Tuning a minibinder against ribonuclease H

Target, ribonuclease H from Clostridia: MKVNIYLETDKQCQACIQRKYGYVIEIMHHGQIVTREGFGCVVSTYHQCNLQALAEALARFHSSCEICIHTKDTFVASRVLRISDLAAGGFKDTKGNEIKNADEWRKVYQPIDRLKLEVSSSAGTHSYSQWLQEEMIKHGDS

Starting binder, 79 residues: SFFEDEEENDDEMDGEDARFYRRFRREQRAQYQEPEPRPPPRGTTATTGNPLLAALAAAILDRPVDEAELERLLRLLAA

Folding the sequences together gives this model.
């Protein structure tokens, strides 16, 4: 059994602007698939938007499992693999200052720690990138 | 592009965090393959025709279950 989280956003620029995001949680076993999806809006930077989507996806978990996170955001994909080390250091850089987006990272860390989720990641365009972006376009502001 | 712009990922990392990110980025770019498309989800929640897999997904995502029930569902699915 494989569990995957796929993240996507409508805009990939770095500015702090209104953005849409979505996720797909995929559970796959011998070619059979069950999915759970979610969407939202946020006024944020690109990294904050991906962290918001990830936090919302992780909040749906109630049991321990192994998870692979798929995102175009290479920064998030990389740092999530070090999240326990960051937490052990208090989410601080080498100068003792809080890292950027520390609150967003704490929200991602909480379910990973609580459930002892085993996390891997993959950076780049993924199997749900197009579907998620198309869904975000269809569901403009209401 | 398939990847986020490196320039914007940025000045906020130092030490081992920065070294890990640079190695990870290099490895991901070297290993990148065009993804296999999946069938579109059938709405906000997809339901399989396999009731055991649906029950397992509910046990992982929708509500807590005890470890024995999770193991029972996994055995039934493997049979």

The site is broad. The binder's first helix lies against a target helix bearing Thr74, Phe75, Ser78, Arg79, Leu81 and Arg82. A proline-rich binder loop follows the target from Thr125 to Trp131, and the second helix covers target strand residues Ile25, Ile27, Val34 and Arg36.

None of these binders has been made or tested; all structures and binding effects are predictions. Each mutant alters the working design, the best binder so far. Mutations come in groups, so any single cause is an inference.

1. Do Glu4→Asp, Asn50→Val and Ala54→Lys bring about stronger binding than the starting design's? Result: No, predicted binding weakens. Asp4 loses the glutamate's contacts with target Tyr46 and Lys72, and neighbouring binder residues 2 and 3 let go too. Valine's side chain cannot replace Asn50's hydrogen bond to target Gln32, while Lys54 only grazes the target.

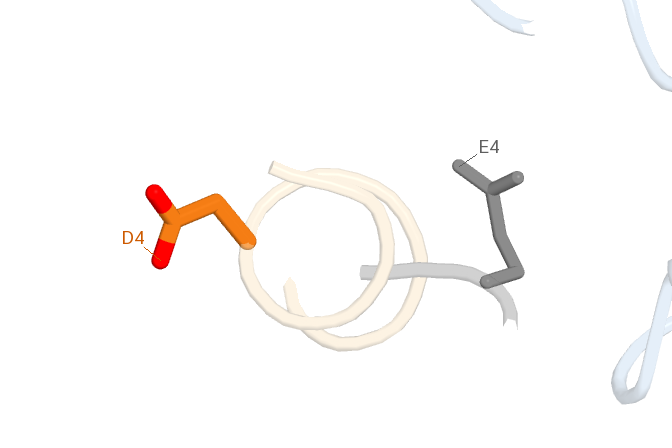
Glu4→Asp, with the old binder laid onto the new pose, the old side chain gray and the new one orange; target residues, blue in these close-ups, are too distant to draw. Throughout, dashed lines are the polar contacts of just the one model drawn; only those that persist from model to model count as bonds in the text.

2. Are Tyr21→Phe, Leu53→Phe and Ala57→Leu harmful or helpful to the complex? Result: Harmful, in the prediction. Phe21 keeps the tyrosine's partners. On the second helix, both larger side chains touch more of the target's strands, including Ile27, but binder Glu8 and Asp14 lose contacts far away. The extra bulk may disturb how the whole binder sits.

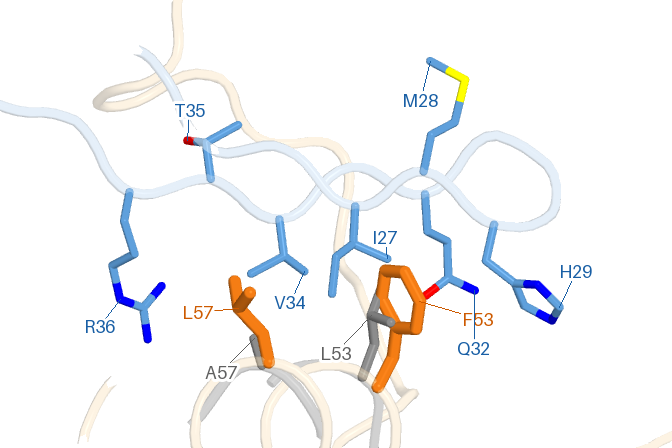
Leu53→Phe and Ala57→Leu beside target Ile27, His29, Gln32, Val34 and Arg36.

3. With Glu4→Ala, Phe24→Trp and Pro41→Phe, is the mutant a stronger binder or a weaker one? Result: Neither; it is predicted to bind about equally. Trp24 keeps the phenylalanine's place against target Thr74, Ala77, Ser78 and Leu81 and also reaches Ser121, suggesting room for a larger ring. Ala4 retains the old contacts, while Phe41 trades target Glu37, Tyr128 and Trp131 for Ile33 and Thr35.

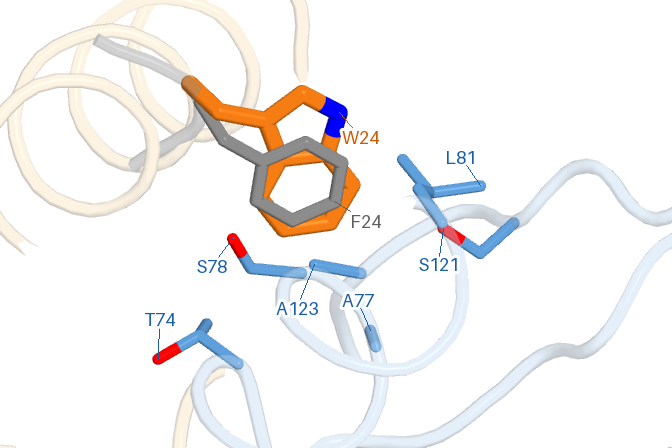
Phe24→Trp among target Thr74, Ala77, Ser78, Leu81, Ser121 and Ala123.

4. Do Gln28→Leu, Leu61→His and Ala78→Ile strengthen binding? Result: No, modelled binding weakens. Leu61 sits against target Ile25, Ile27, Arg36 and Phe61, a largely greasy patch that the more polar histidine leaves. Leu28 loses glutamine's hydrogen bond to the target's Ala123 backbone. The binder shifts, and Ile78 now touches target Arg36, Arg60 and Phe61, apparently without making up the loss.

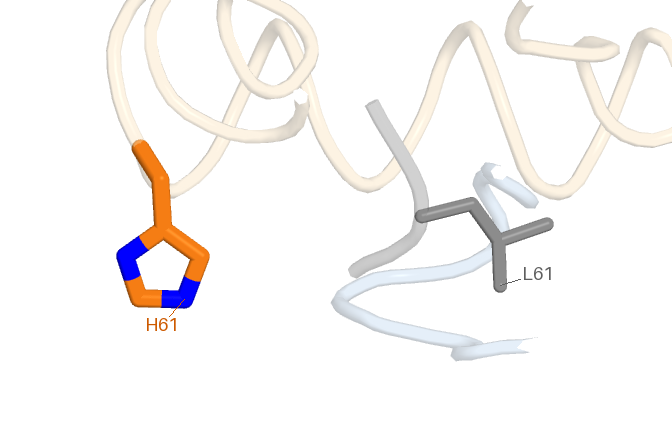
Leu61→His, with the old binder laid onto the new pose and no target residue near enough to draw.

5. Do Phe3→Lys, Phe24→Ser and Arg63→Gln harm or help the complex? Result: They are predicted to harm it severely. The binder has no reliable placement, so its new contacts are unknown. Arg63 hardly meets the target, but Phe3 covers target Ala123 and Gly124, and Phe24 anchors the first helix. Losing these two rings is the likeliest cause.

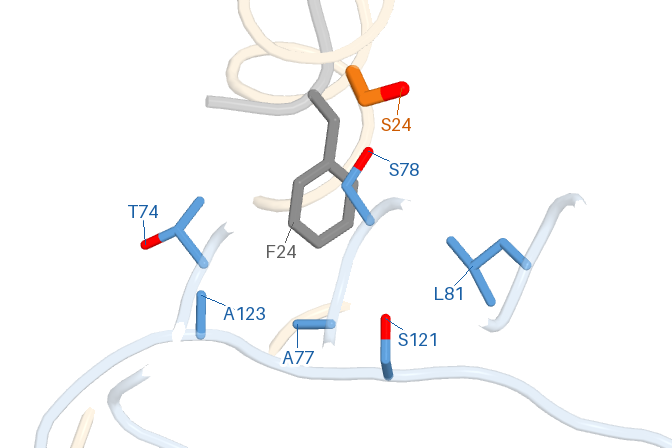
Phe24→Ser, laid onto the earlier design's pose beside target Thr74, Ala77, Ser78, Leu81, Ser121 and Ala123.

6. Which better describes the Glu8→Gln, Pro35→Gly and Pro64→Ala mutant, stronger or weaker? Result: A weaker binder, as computed. All three loop positions give up packing: residue 8 on target Gln14, residue 35 on Thr125 and His126, and residue 64 on His62. Binder residues 2 and 3 also detach. Replacing rigid prolines, especially with glycine, may leave the loops too flexible.

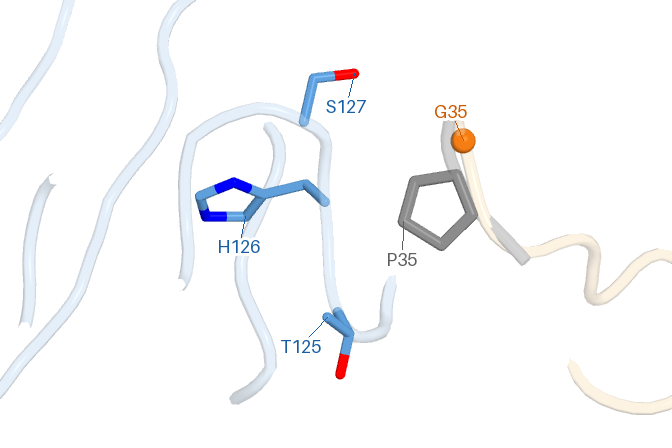
Pro35→Gly beside target Thr125, His126 and Ser127.

7. Do Phe2→Pro, Pro39→Arg and Ala79→Gln bring about tighter binding? Result: Yes, stronger binding is predicted, and this becomes the working design. Pro39 only brushes target Tyr128, whereas the long, positive arginine lies on Trp131, which binder Pro41 vacates, and forms a salt bridge with target Glu134. That plausibly contributes, as may a new hydrogen bond from binder Arg38 to target Tyr6. Pro2 keeps the backbone hydrogen bond to target Thr125, and Gln79 stays free.

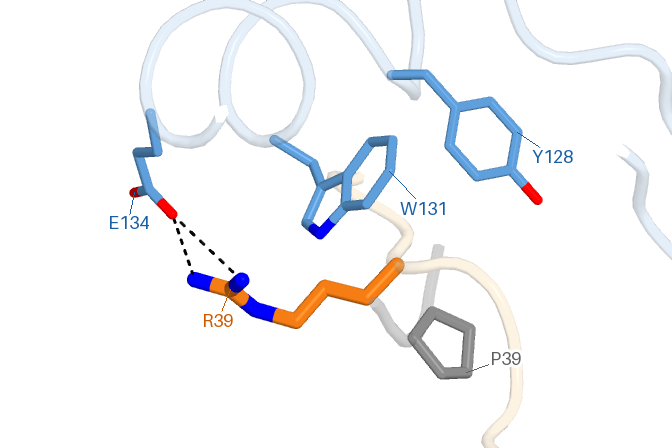
Pro39→Arg with target Tyr128, Trp131 and Glu134.

8. Are Pro2→Leu, Phe20→Tyr and Arg39→Pro harmful or helpful? Result: Harmful, by prediction. Restoring proline at 39 removes that position's hold on target Trp131 and Glu134, although binder Pro41 returns to Trp131. Leu2 loses the bond to target Thr125, and Tyr20, on the first helix, keeps target Leu81 and Arg82 but leaves Ser78. The reversal fits a useful role for the long side chain at 39, without isolating it.

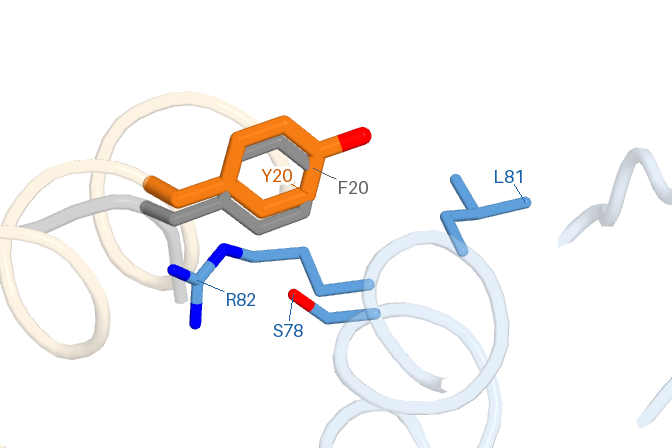
Phe20→Tyr beside target Ser78, Leu81 and Arg82.

9. Do Glu8→Ala, Arg25→Phe and Ala59→Ser make a stronger binder or a weaker one? Result: Neither; expected binding is about equal. Ala8 still touches target Gln14, and Phe25 rests on Thr74 as the arginine does, so neither charge appears essential. On the second helix, Ser59 loses a backbone hydrogen bond to target Ser63 at no evident net cost.

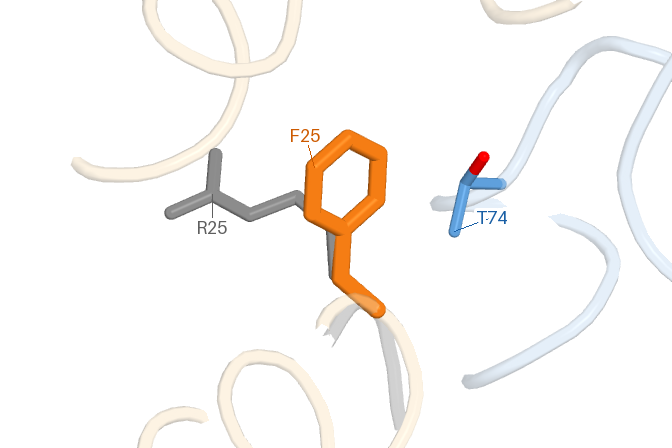
Arg25→Phe against target Thr74.

10. Do Glu4→Pro, Asn9→Asp and Leu61→Val improve on the working design? Result: No; predicted binding roughly matches it. Val61 stays on the hydrophobic patch, exchanging target Ile27 for Arg60, so a smaller aliphatic side chain seems sufficient. Pro4 adds packing on target Gln12 and Lys72. Asp9 keeps a hydrogen bond to target His47 but brings negative charge near Asp73, possibly offsetting any gain.

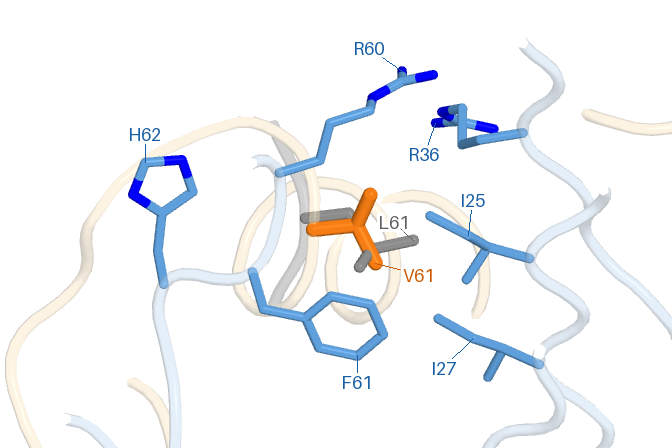
Leu61→Val among target Ile25, Ile27, Arg36, Arg60 and Phe61.

11. Are Glu4→Asp, Asn9→Ser and Asp17→Lys harmful or helpful? Result: Neither; the computed effect is roughly neutral. Reversing the charge at 17 removes salt bridges to target Arg79 and Arg82, and residues 4 and 9 lose their contacts too. Binder Glu7 takes over bonding to target His47, but the contacts do not fully explain this tolerance. It also makes Asp4 alone an unlikely cause of the first mutant's decline.

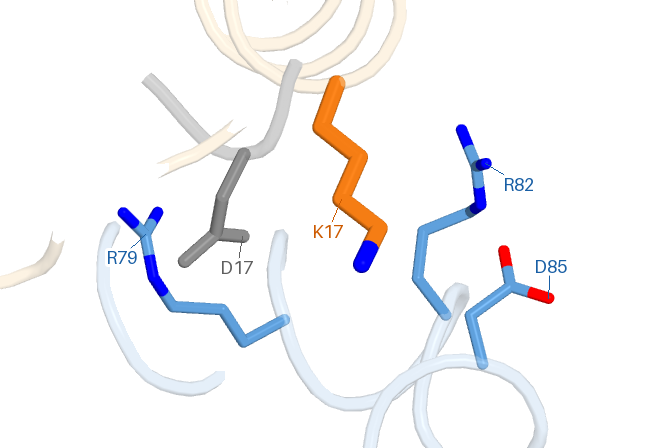
Asp17→Lys near target Arg79, Arg82 and Asp85.

12. Is the Pro2→Leu, Asp17→Glu and Arg39→Lys mutant stronger or weaker? Result: Neither, according to the prediction. Leu2 again lets go of target Thr125, and Glu17 keeps only the salt bridge to Arg79. Lys39 still lies on target Trp131 but no longer pairs with Glu134, suggesting that this particular bridge is dispensable.

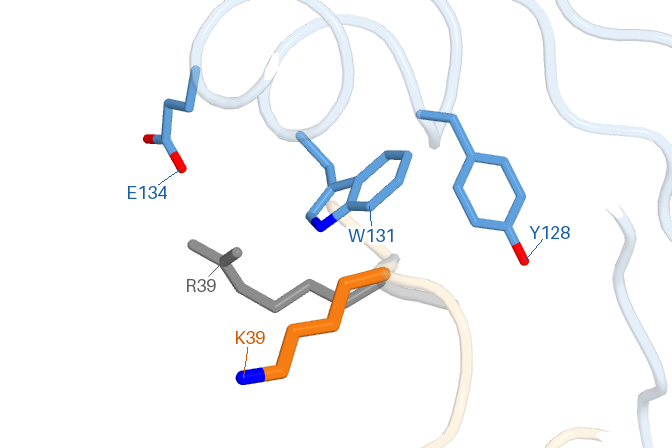
Arg39→Lys with target Tyr128, Trp131 and Glu134.

13. Do Arg39→Phe, Leu61→Tyr and Leu77→Phe yield stronger binding? Result: No, predicted binding weakens. Like lysine, Phe39 keeps only target Trp131, but it carries no charge. Tyr61 gains a hydrogen bond to the target's Ile25 backbone yet loses Phe61, and Phe77, on the third helix, adds contact with target Met1. With histidine also part of a decline, position 61 may suit aliphatic side chains better than rings.

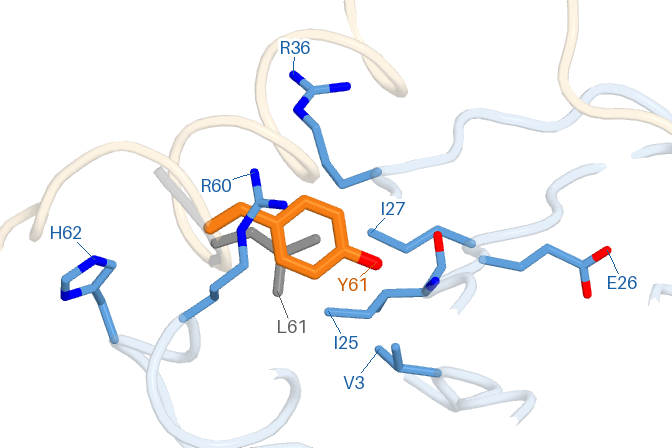
Leu61→Tyr near target Ile25, Ile27, Arg36, Arg60 and His62.

14. Do Arg25→His, Pro35→Ala and Leu77→Glu harm or help the complex? Result: Neither; the modelled effect is about neutral. His25 stays on target Thr74, and Glu77 still rests on His29 and hydrogen-bonds to it. Ala35 loses target Thr125 but keeps His126 and Ser127, so its methyl group may supply packing that glycine cannot.

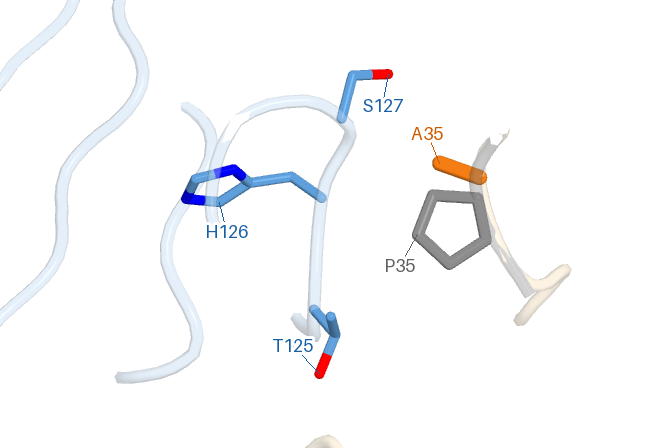
Pro35→Ala beside target Thr125, His126 and Ser127.

15. Which better describes the Asp14→Ala, Phe20→Ile and Leu56→Thr mutant, stronger or weaker? Result: A stronger binder, as predicted, and the new working design. All three positions touch less: Ala14 leaves target Thr94, Ile20 keeps only Arg82, and Thr56 just grazes Met1. However, alanine removes a negative charge close to target Asp93, and binder Glu4 regains its backbone bond to target Lys72. Relieved repulsion may help, though earlier mutants lose that close approach without improving.

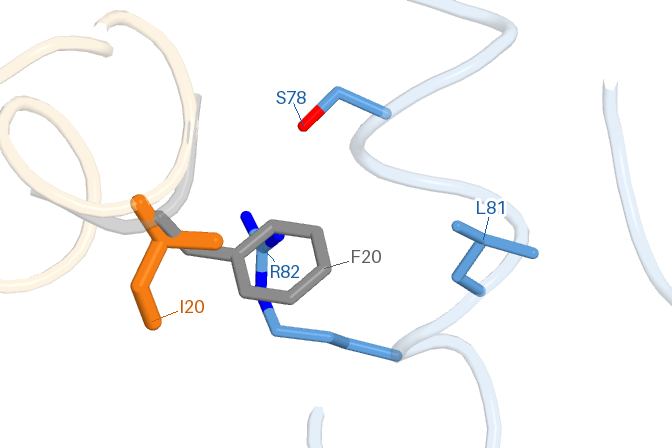
Phe20→Ile beside target Ser78, Leu81 and Arg82.

16. Do Glu4→Pro, Phe24→Tyr and Pro41→Val bring about stronger binding? Result: No; expected binding is about the same. Tyr24 preserves the ring's packing and adds a hydrogen bond to target Ser121, again suggesting tolerance for different aromatics. Pro4 trades the backbone bond to target Lys72 for more packing, and Val41 replaces packing on Ile33 and Thr35 with backbone bonds to Thr35.

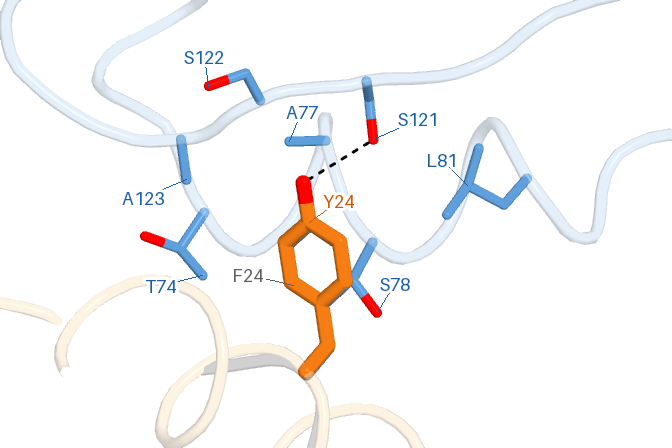
Phe24→Tyr among target Thr74, Ala77, Ser78, Leu81, Ser121 and Ala123.

The best design overall is mutant 15, carrying Phe2→Pro, Asp14→Ala, Phe20→Ile, Pro39→Arg, Leu56→Thr and Ala79→Gln. It has a confidently modelled interface and is predicted to bind far better than the start.

Final binder: SPFEDEEENDDEMAGEDARIYRRFRREQRAQYQEPEPRRPPRGTTATTGNPLLAATAAAILDRPVDEAELERLLRLLAQ

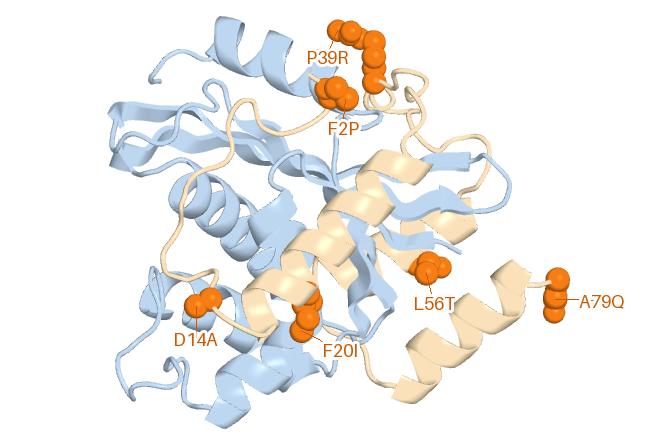
The final complex, with the target pale blue, the binder pale orange and side chains that differ from the start as orange spheres.

What does this target want? The predictions favor an aromatic ring at binder position 24, against target Thr74, Ala77, Ser78 and Leu81, and keeping Phe3 over target Ala123 and Gly124. They favor leucine or valine at binder 61 for the patch around target Ile25 and Phe61, and arginine or lysine at binder 39 along target Trp131. Proline or alanine suits binder 35, while positions 4, 17 and 25 accept varied chemistry.

With the caution that no mutation is tried alone, the predictions argue against losing the rings at binder 3 and 24, placing a ring at 61 or glycine at 35, and enlarging 53 and 57 together. They also lean toward keeping binder Gln28 and Asn50 as hydrogen-bond partners and, more tentatively, leaving position 14 uncharged beside target Asp93.